The target is an N-acetyltransferase domain-containing protein.

Target sequence: MQRTTSRLLLRPLRTEDLASLFAIYGDLATNRYNPAGPLIHIDQAQTLLDDWIRHWSVHGYGLWTVASRTDPDDVIGFGGVGLRAFGEVELLNLGYRFAVTAWGQGYATELSRAALEYGFEELRVTEVFALVRPAHAASIGVLEKVGMQRVDVLDDVPGQAPSFVYHTVVASGCAPQRDELDISFSHL

Starting minibinder: SAAEKFQRFIDILRAAHEERTAGMSPEERAAADEMSDFFIRILYRAFARKMARRRGLSPSRRDQ

Modelled complex:
Amino acid sequence: MQRTTSRLLLRPLRTEDLASLFAIYGDLATNRYNPAGPLIHIDQAQTLLDDWIRHWSVHGYGLWTVASRTDPDDVIGFGGVGLRAFGEVELLNLGYRFAVTAWGQGYATELSRAALEYGFEELRVTEVFALVRPAHAASIGVLEKVGMQRVDVLDDVPGQAPSFVYHTVVASGCAPQRDELDISFSHL
Amino acid sequence: SAAEKFQRFIDILRAAHEERTAGMSPEERAAADEMSDFFIRILYRAFARKMARRRGLSPSRRDQ
Repeated sequence: MQRTTSRLLLRPLRTEDLASLFAIYGDLATNRYNPAGPLIHIDQAQTLLDDWIRHWSVHGYGLWTVASRTDPDDVIGFGGVGLRAFGEVELLNLGYRFAVTAWGQGYATELSRAALEYGFEELRVTEVFALVRPAHAASIGVLEKVGMQRVDVLDDVPGQAPSFVYHTVVASGCAPQRDELDISFSHL
Repeated sequence: SAAEKFQRFIDILRAAHEERTAGMSPEERAAADEMSDFFIRILYRAFARKMARRRGLSPSRRDQ
């Protein structure tokens, strides 16, 4: 399902998004906190895109392509909610990654608010999770701004500190309110 | 087994929680314990659904 925010178009993935996905997920800067590193072959991006499209096909929802509100082909990132493994189980997870040129404009906060609203109001889920590397202060700031709280840790990166587990539940008022937005970072 | 892997996952989470909360005031610890207990209950529920789905690979528990 397509959605809009004040500045963003959030749309289902298309097979034509491959080049944008590779450009964003293959950029060293957007992988600073990603232990797996950047995608180095287009086939890796194709596999990832196929998996994300499959999630849409199976569940009727998934990560969005994030574009400028006025141009669906001006792709600046990917993100939203999708099922992610937390150890032996799958939970609904908020995640995103933006092109470096889109950083510092509050887009991650804007997307995250829309994603939580979508999860609670349309998908009728009762809770949403996020995983974030401890050193990724900008992403932690985004999660806290949208009302998520750290509840635990998950040792998902062998040999490194555990990731923080962030969580929120459906609430009558939705956490987002007017707020300054100054940081967007990738952490998927 | 899947149950053993899941229990180990829970045990790791509980141990990490105890370490993280060891220096908290009693009030802070109680709040953190409540949140961690809530998360762990969610994980148990998700695991139970996963295991029921695997046993129910045969299609339906319902007629259409």

All structures and effects on binding described here are computed predictions, not laboratory measurements.

## Mutant 1

Q: What do S36H and F38Y, both in the binder's second helix, do to the starting design?

A: They are predicted to be highly advantageous. S36 only grazes the target, whereas H36 packs against and hydrogen-bonds to target D152. Y38 keeps phenylalanine's contact with target H167 and adds a hydrogen bond to E127. Either new bond may help as the binder repositions. This becomes the working design.

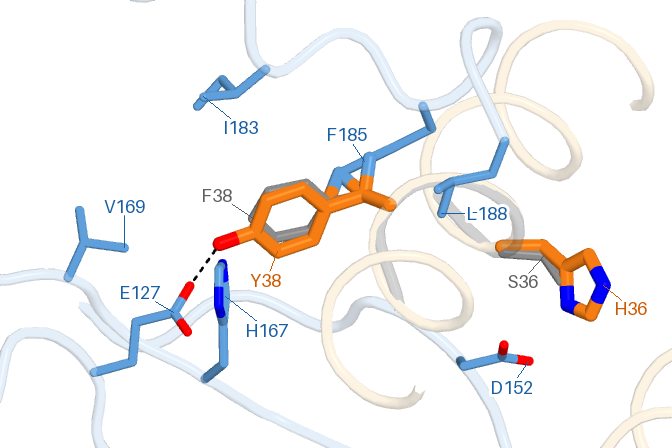
S36H and F38Y near target D152, E127 and H167, with old side chains gray, new ones orange and target residues blue. Throughout, dashed lines are the polar contacts of just the one model drawn; the text counts only contacts that most of the models share.

## Mutant 2

Q: How do I42V and Y44R, further along that helix, fare?

A: This pair is predicted to be advantageous. The pose adjusts, and the smaller V42 meets target L91 as well as F129, perhaps fitting this hydrophobic patch better. Position 44 makes no lasting contact either way, though its contribution cannot be separated. Both swaps carry forward.

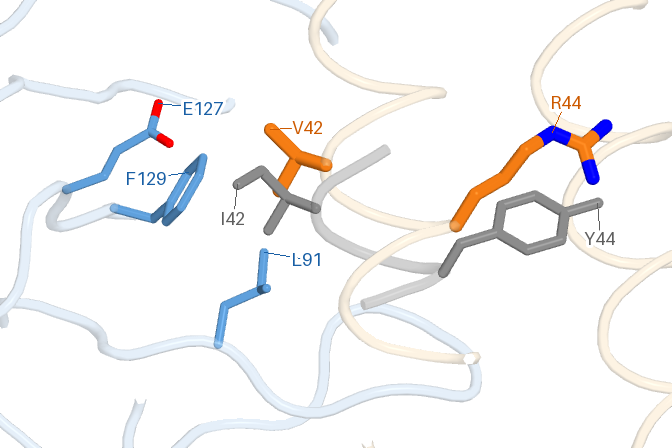
I42V and Y44R, with target L91, E127 and F129.

## Mutant 3

Q: What if Y38R accompanies the reversal V42I?

A: The combination is predicted to be damaging and is dropped. R38 forms a salt bridge with target E127 in place of tyrosine's hydrogen bond and packing, while I42 loses target L91. Pairing opposite charges apparently cannot make up for the altered fit.

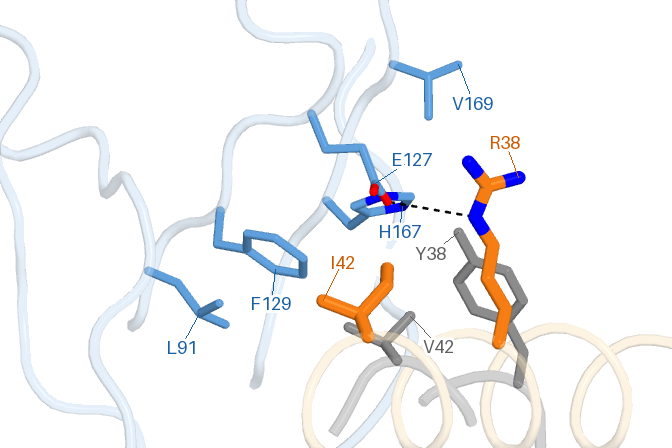
Y38R and V42I beside target L91, E127, F129 and H167.

## Mutant 4

Q: What follows from L13I in the first helix and R62F in the tail?

A: They are predicted to be tolerated, without gain, so neither is kept. Isoleucine covers target L154 as the similarly hydrophobic leucine does, and position 62 has no steady partner. Binder F39 regains a contact with target V151, while binder R20 loses its salt bridge to target D152.

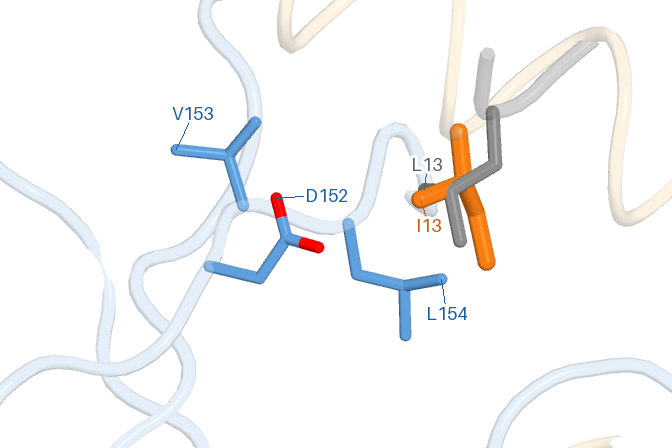
L13I near target D152, V153 and L154.

## Mutant 5

Q: How does the working design respond to F9Y and S60P?

A: The swaps are predicted to be severely damaging and are discarded. In the first helix, F9 rests against target F86, G87, E88 and L154; Y9 retains only G87 and L154. Its hydroxyl may suit this largely nonpolar spot poorly, although the tail proline could act without contacting the target.

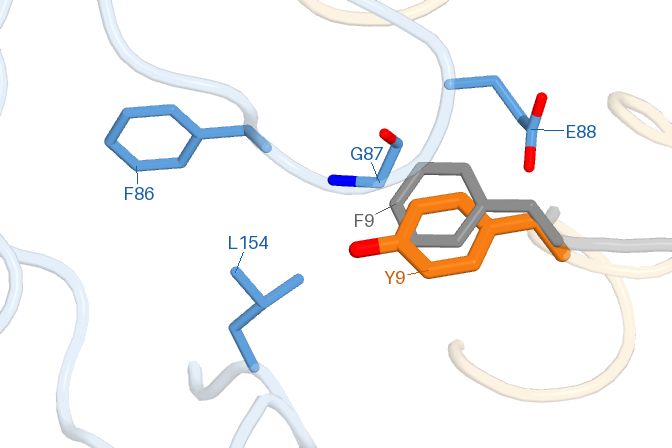
F9Y among target F86, G87, E88 and L154.

## Mutant 6

Q: What happens when R49E and L57E make the second helix more acidic?

A: The change is predicted to be tolerated. Neither position holds a target contact before or after, which probably explains the neutral result. The working design stays as it is.

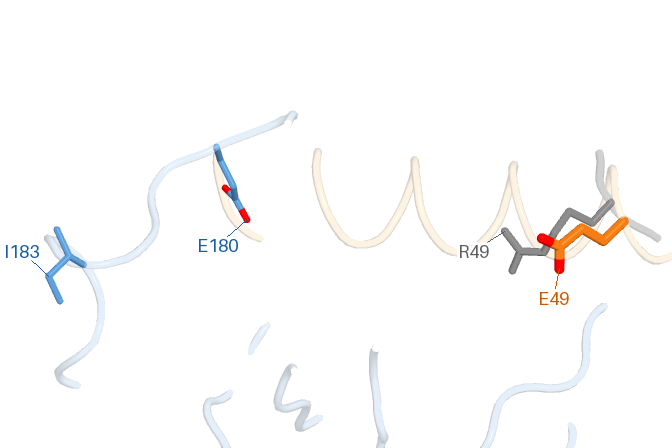
R49E with target E180 and I183.

## Mutant 7

Q: What is the effect of F6V with F39Y?

A: It is predicted to be highly damaging. In the working design, F6 touches target V89, and F39 lies against target F129, D152 and V165. The mutant cannot be placed reliably, so its contacts offer no explanation. Both phenylalanines stay.

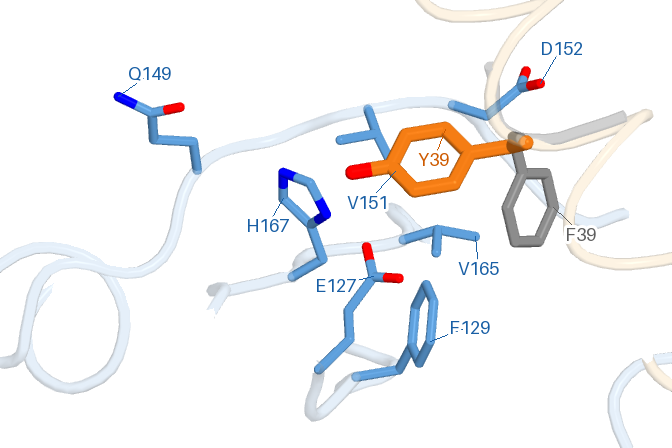
F39Y overlaid on the earlier pose, near target F129, V151, D152 and V165.

## Mutant 8

Q: How do R20L and L43F, one in each helix, turn out?

A: Together they are predicted to be very damaging, and neither is adopted. L20 gives up arginine's salt bridge to target D152 and its packing with V153. F43 presses on target F86, V89 and L91, which leucine only skims. The lost charge pair, crowding by the ring, or both may be responsible.

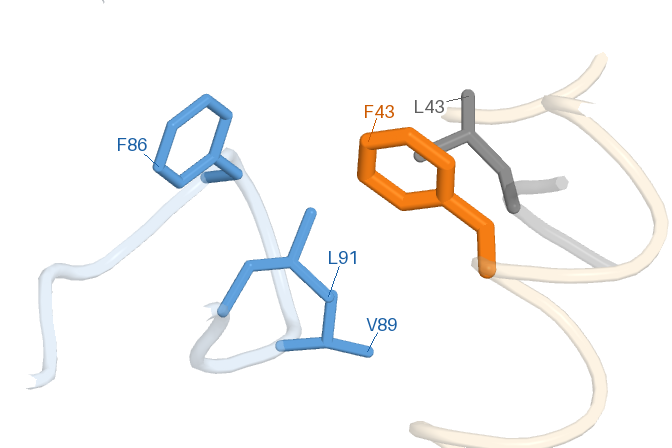
L43F facing target F86, V89 and L91.

## Mutant 9

Q: What about A2L and F6H, at the start of the first helix?

A: These are predicted to be advantageous and join the working design. Position 6 moves from target V89 to E88, plausibly a good neighbor for a polar ring, and L2 brushes E88 too. The shifted pose may also matter: binder H36 gains a backbone-to-backbone hydrogen bond with target V151, and binder F39 picks up target F86 and V151, although binder R20 loses its salt bridge.

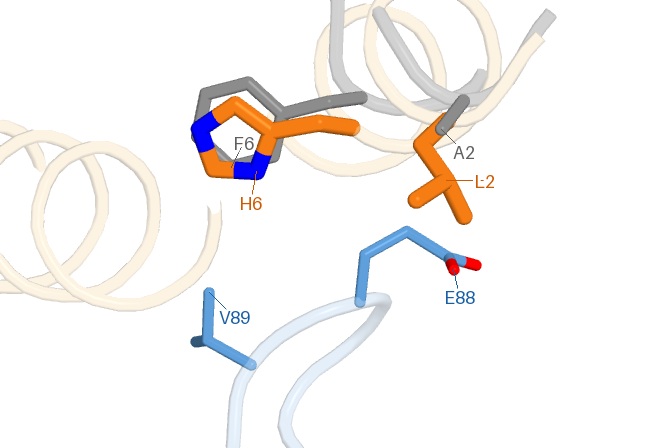
A2L and F6H beside target E88 and V89.

## Mutant 10

Q: What comes of combining K5Y and V42R?

A: The result is predicted to be severely damaging, so it is set aside. Position 5 still contacts target E88. R42 leaves target L91 and F129 for a salt bridge with E127, and binder F39 also loses L91. Giving up hydrophobic packing is a likely cost.

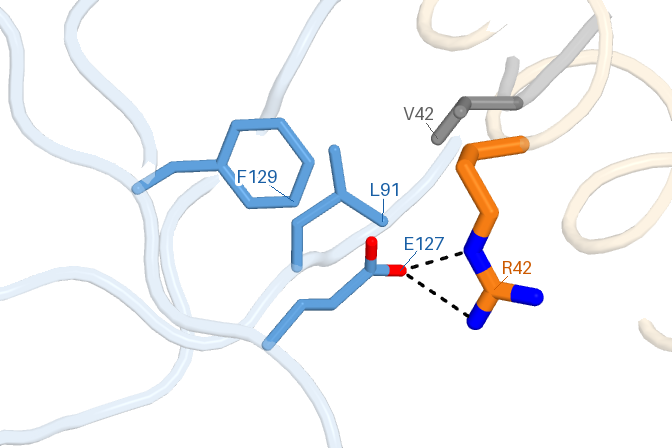
V42R with target L91, E127 and F129.

## Mutant 11

Q: How do L2Q and H6R compare with the working design?

A: They are predicted to be strongly damaging and are rejected. Q2 has no stable contact, and R6, despite its charge, leaves target E88 and merely grazes V89. Salt bridges form elsewhere, but binder L13 loses target L154, and binder H36 loses its backbone bond and its packing against target D152. That rearrangement may explain the decline.

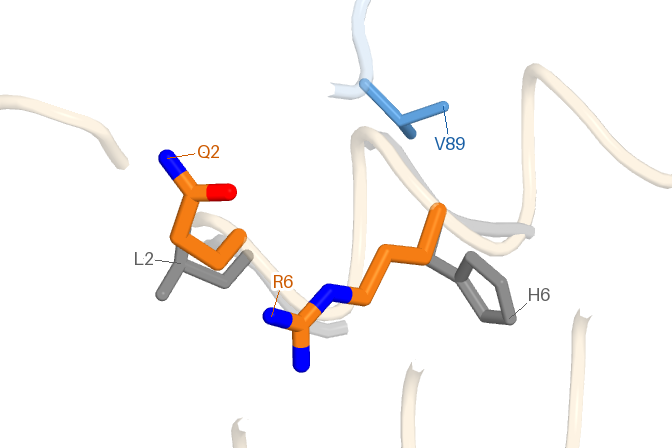
L2Q and H6R with target V89.

## Mutant 12

Q: What if F9V and Y38L replace two aromatic rings?

A: This is predicted to be damaging, so both rings remain. V9 keeps target G87 but loses F86 and L154, probably for lack of reach. L38 still meets target H167 but has no hydroxyl for E127. Either loss could matter.

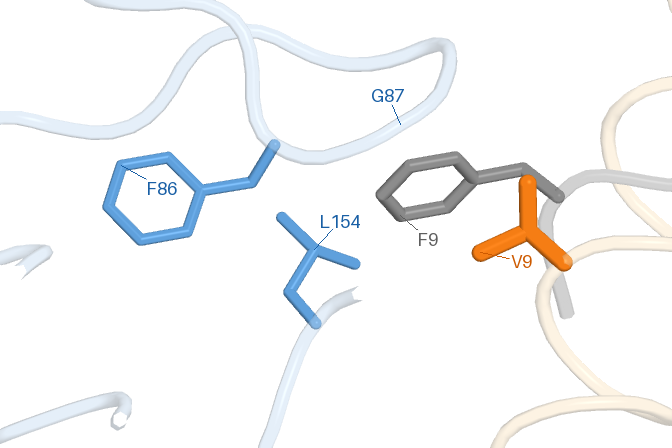
F9V near target F86, G87 and L154.

## Mutant 13

Q: Where do L2R and M35F lead?

A: The swaps are predicted to be damaging and are left behind. R2, like leucine, hardly reaches target E88. F35 adds target Q149 to its V151 contact, but binder H36 and F39 lose their backbone bond and packing, respectively, with V151. The rigid ring may displace its neighbors.

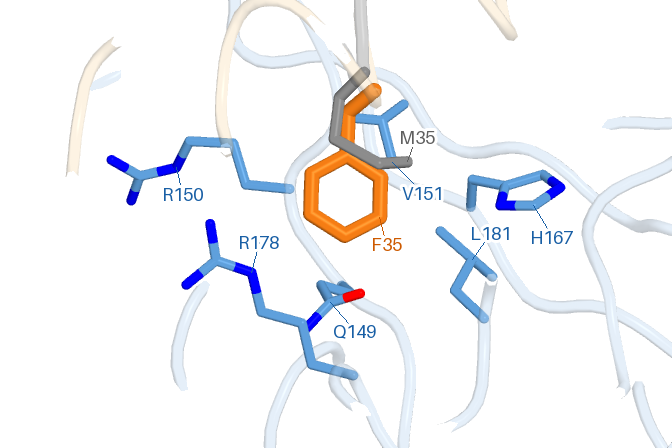
M35F beside target Q149, R150 and V151.

## Mutant 14

Q: What do H17R and Y38W bring?

A: They are predicted to be very damaging, and the working design stands. Position 17 stays at the fringe, near target D152. W38 retains target H167 but loses the hydrogen bond to E127, while binder H36 and F39 shed contacts. The bulkier ring may unsettle the second helix.

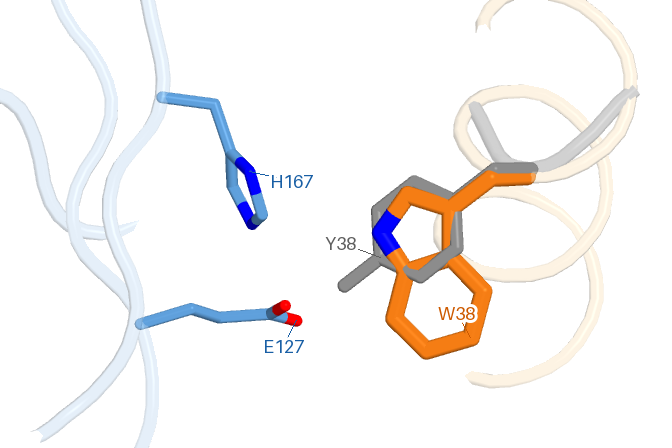
Y38W with target E127 and H167.

## Mutant 15

Q: How does K5Y fare alongside F47M?

A: This pairing is predicted to be highly damaging and is not retained. K5 and F47 both lean on target E88, with F47 also covering V89. No dependable pose emerges for the mutant, leaving the cause unresolved.

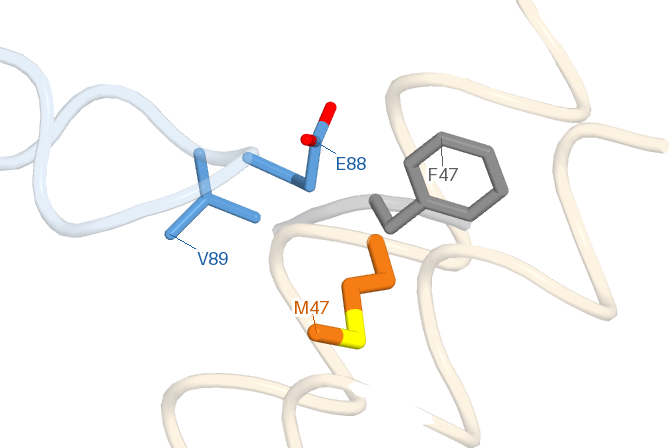
F47M near target E88 and V89.

## Mutant 16

Q: What happens when L43F is paired with A16I?

A: The mutant is predicted to be severely damaging and is discarded. Light touches become packing, I16 against target D155 and F43 against target F86, V89 and L91. However, binder F39 loses F86 and L91. Both mutants containing L43F fare badly, suggesting too little room for the ring, though neither isolates it.

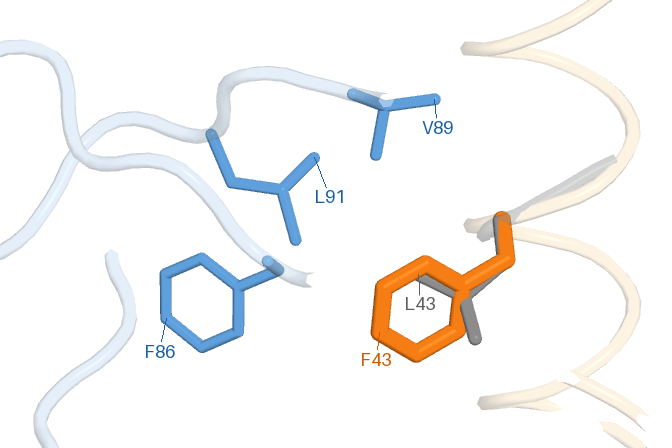
L43F among target F86, V89 and L91.

## Mutant 17

Q: What results from K5R with F9Y?

A: These swaps are predicted to be strongly damaging, and neither is kept. R5 adds a salt bridge to target E88, and Y9 hydrogen-bonds to the backbone of target G87. Yet binder H36 loses its backbone bond to target V151, and binder F39 loses target L91. These distant losses may outweigh the local gains.

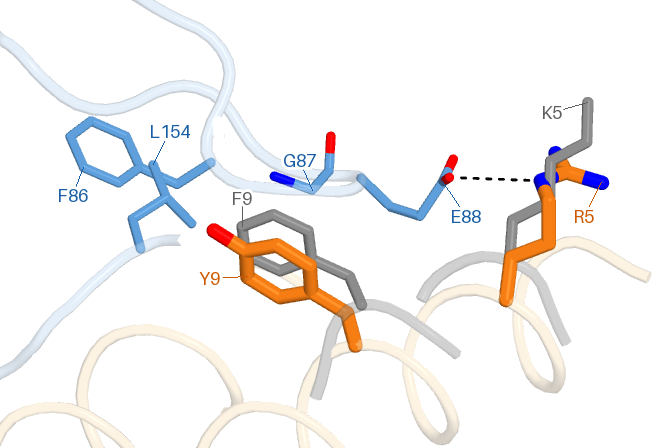
K5R and F9Y with target F86, G87, E88 and L154.

## What the target wants

The best design is mutant 9, carrying A2L, F6H, S36H, F38Y, I42V and Y44R. It is predicted to bind far better than the starting design.

Final sequence: SLAEKHQRFIDILRAAHEERTAGMSPEERAAADEMHDYFIRVLRRAFARKMARRRGLSPSRRDQ

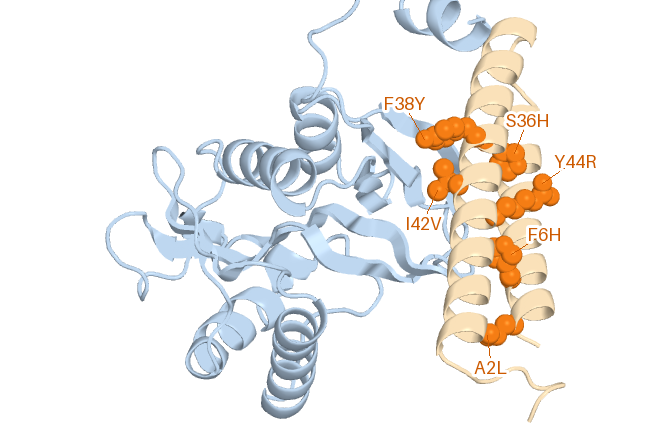
The final complex, with the target pale blue, the binder pale orange and side chains changed from the start as orange spheres.

The predictions favor a second helix that lays hydrophobic side chains across the target's strands. Binder F39 sits centrally against target F86, L91, F129, V151 and V165, flanked by the binder's flexible M35, compact V42 and modestly sized L43. Polar rings complete this face: H36 hydrogen-bonds to target D152 and the V151 backbone, and Y38 to target E127.

Around the target's F86–V89 turn and L154, the predictions favor binder K5 and H6 beside the acidic E88, with nonpolar F9, L13 and F47 supplying packing. They disfavor extra bulk at binder positions 42 and 43, replacing F9 or Y38, and new salt bridges gained at the expense of central packing. Because the swaps come in pairs, these preferences for individual residues remain inferences.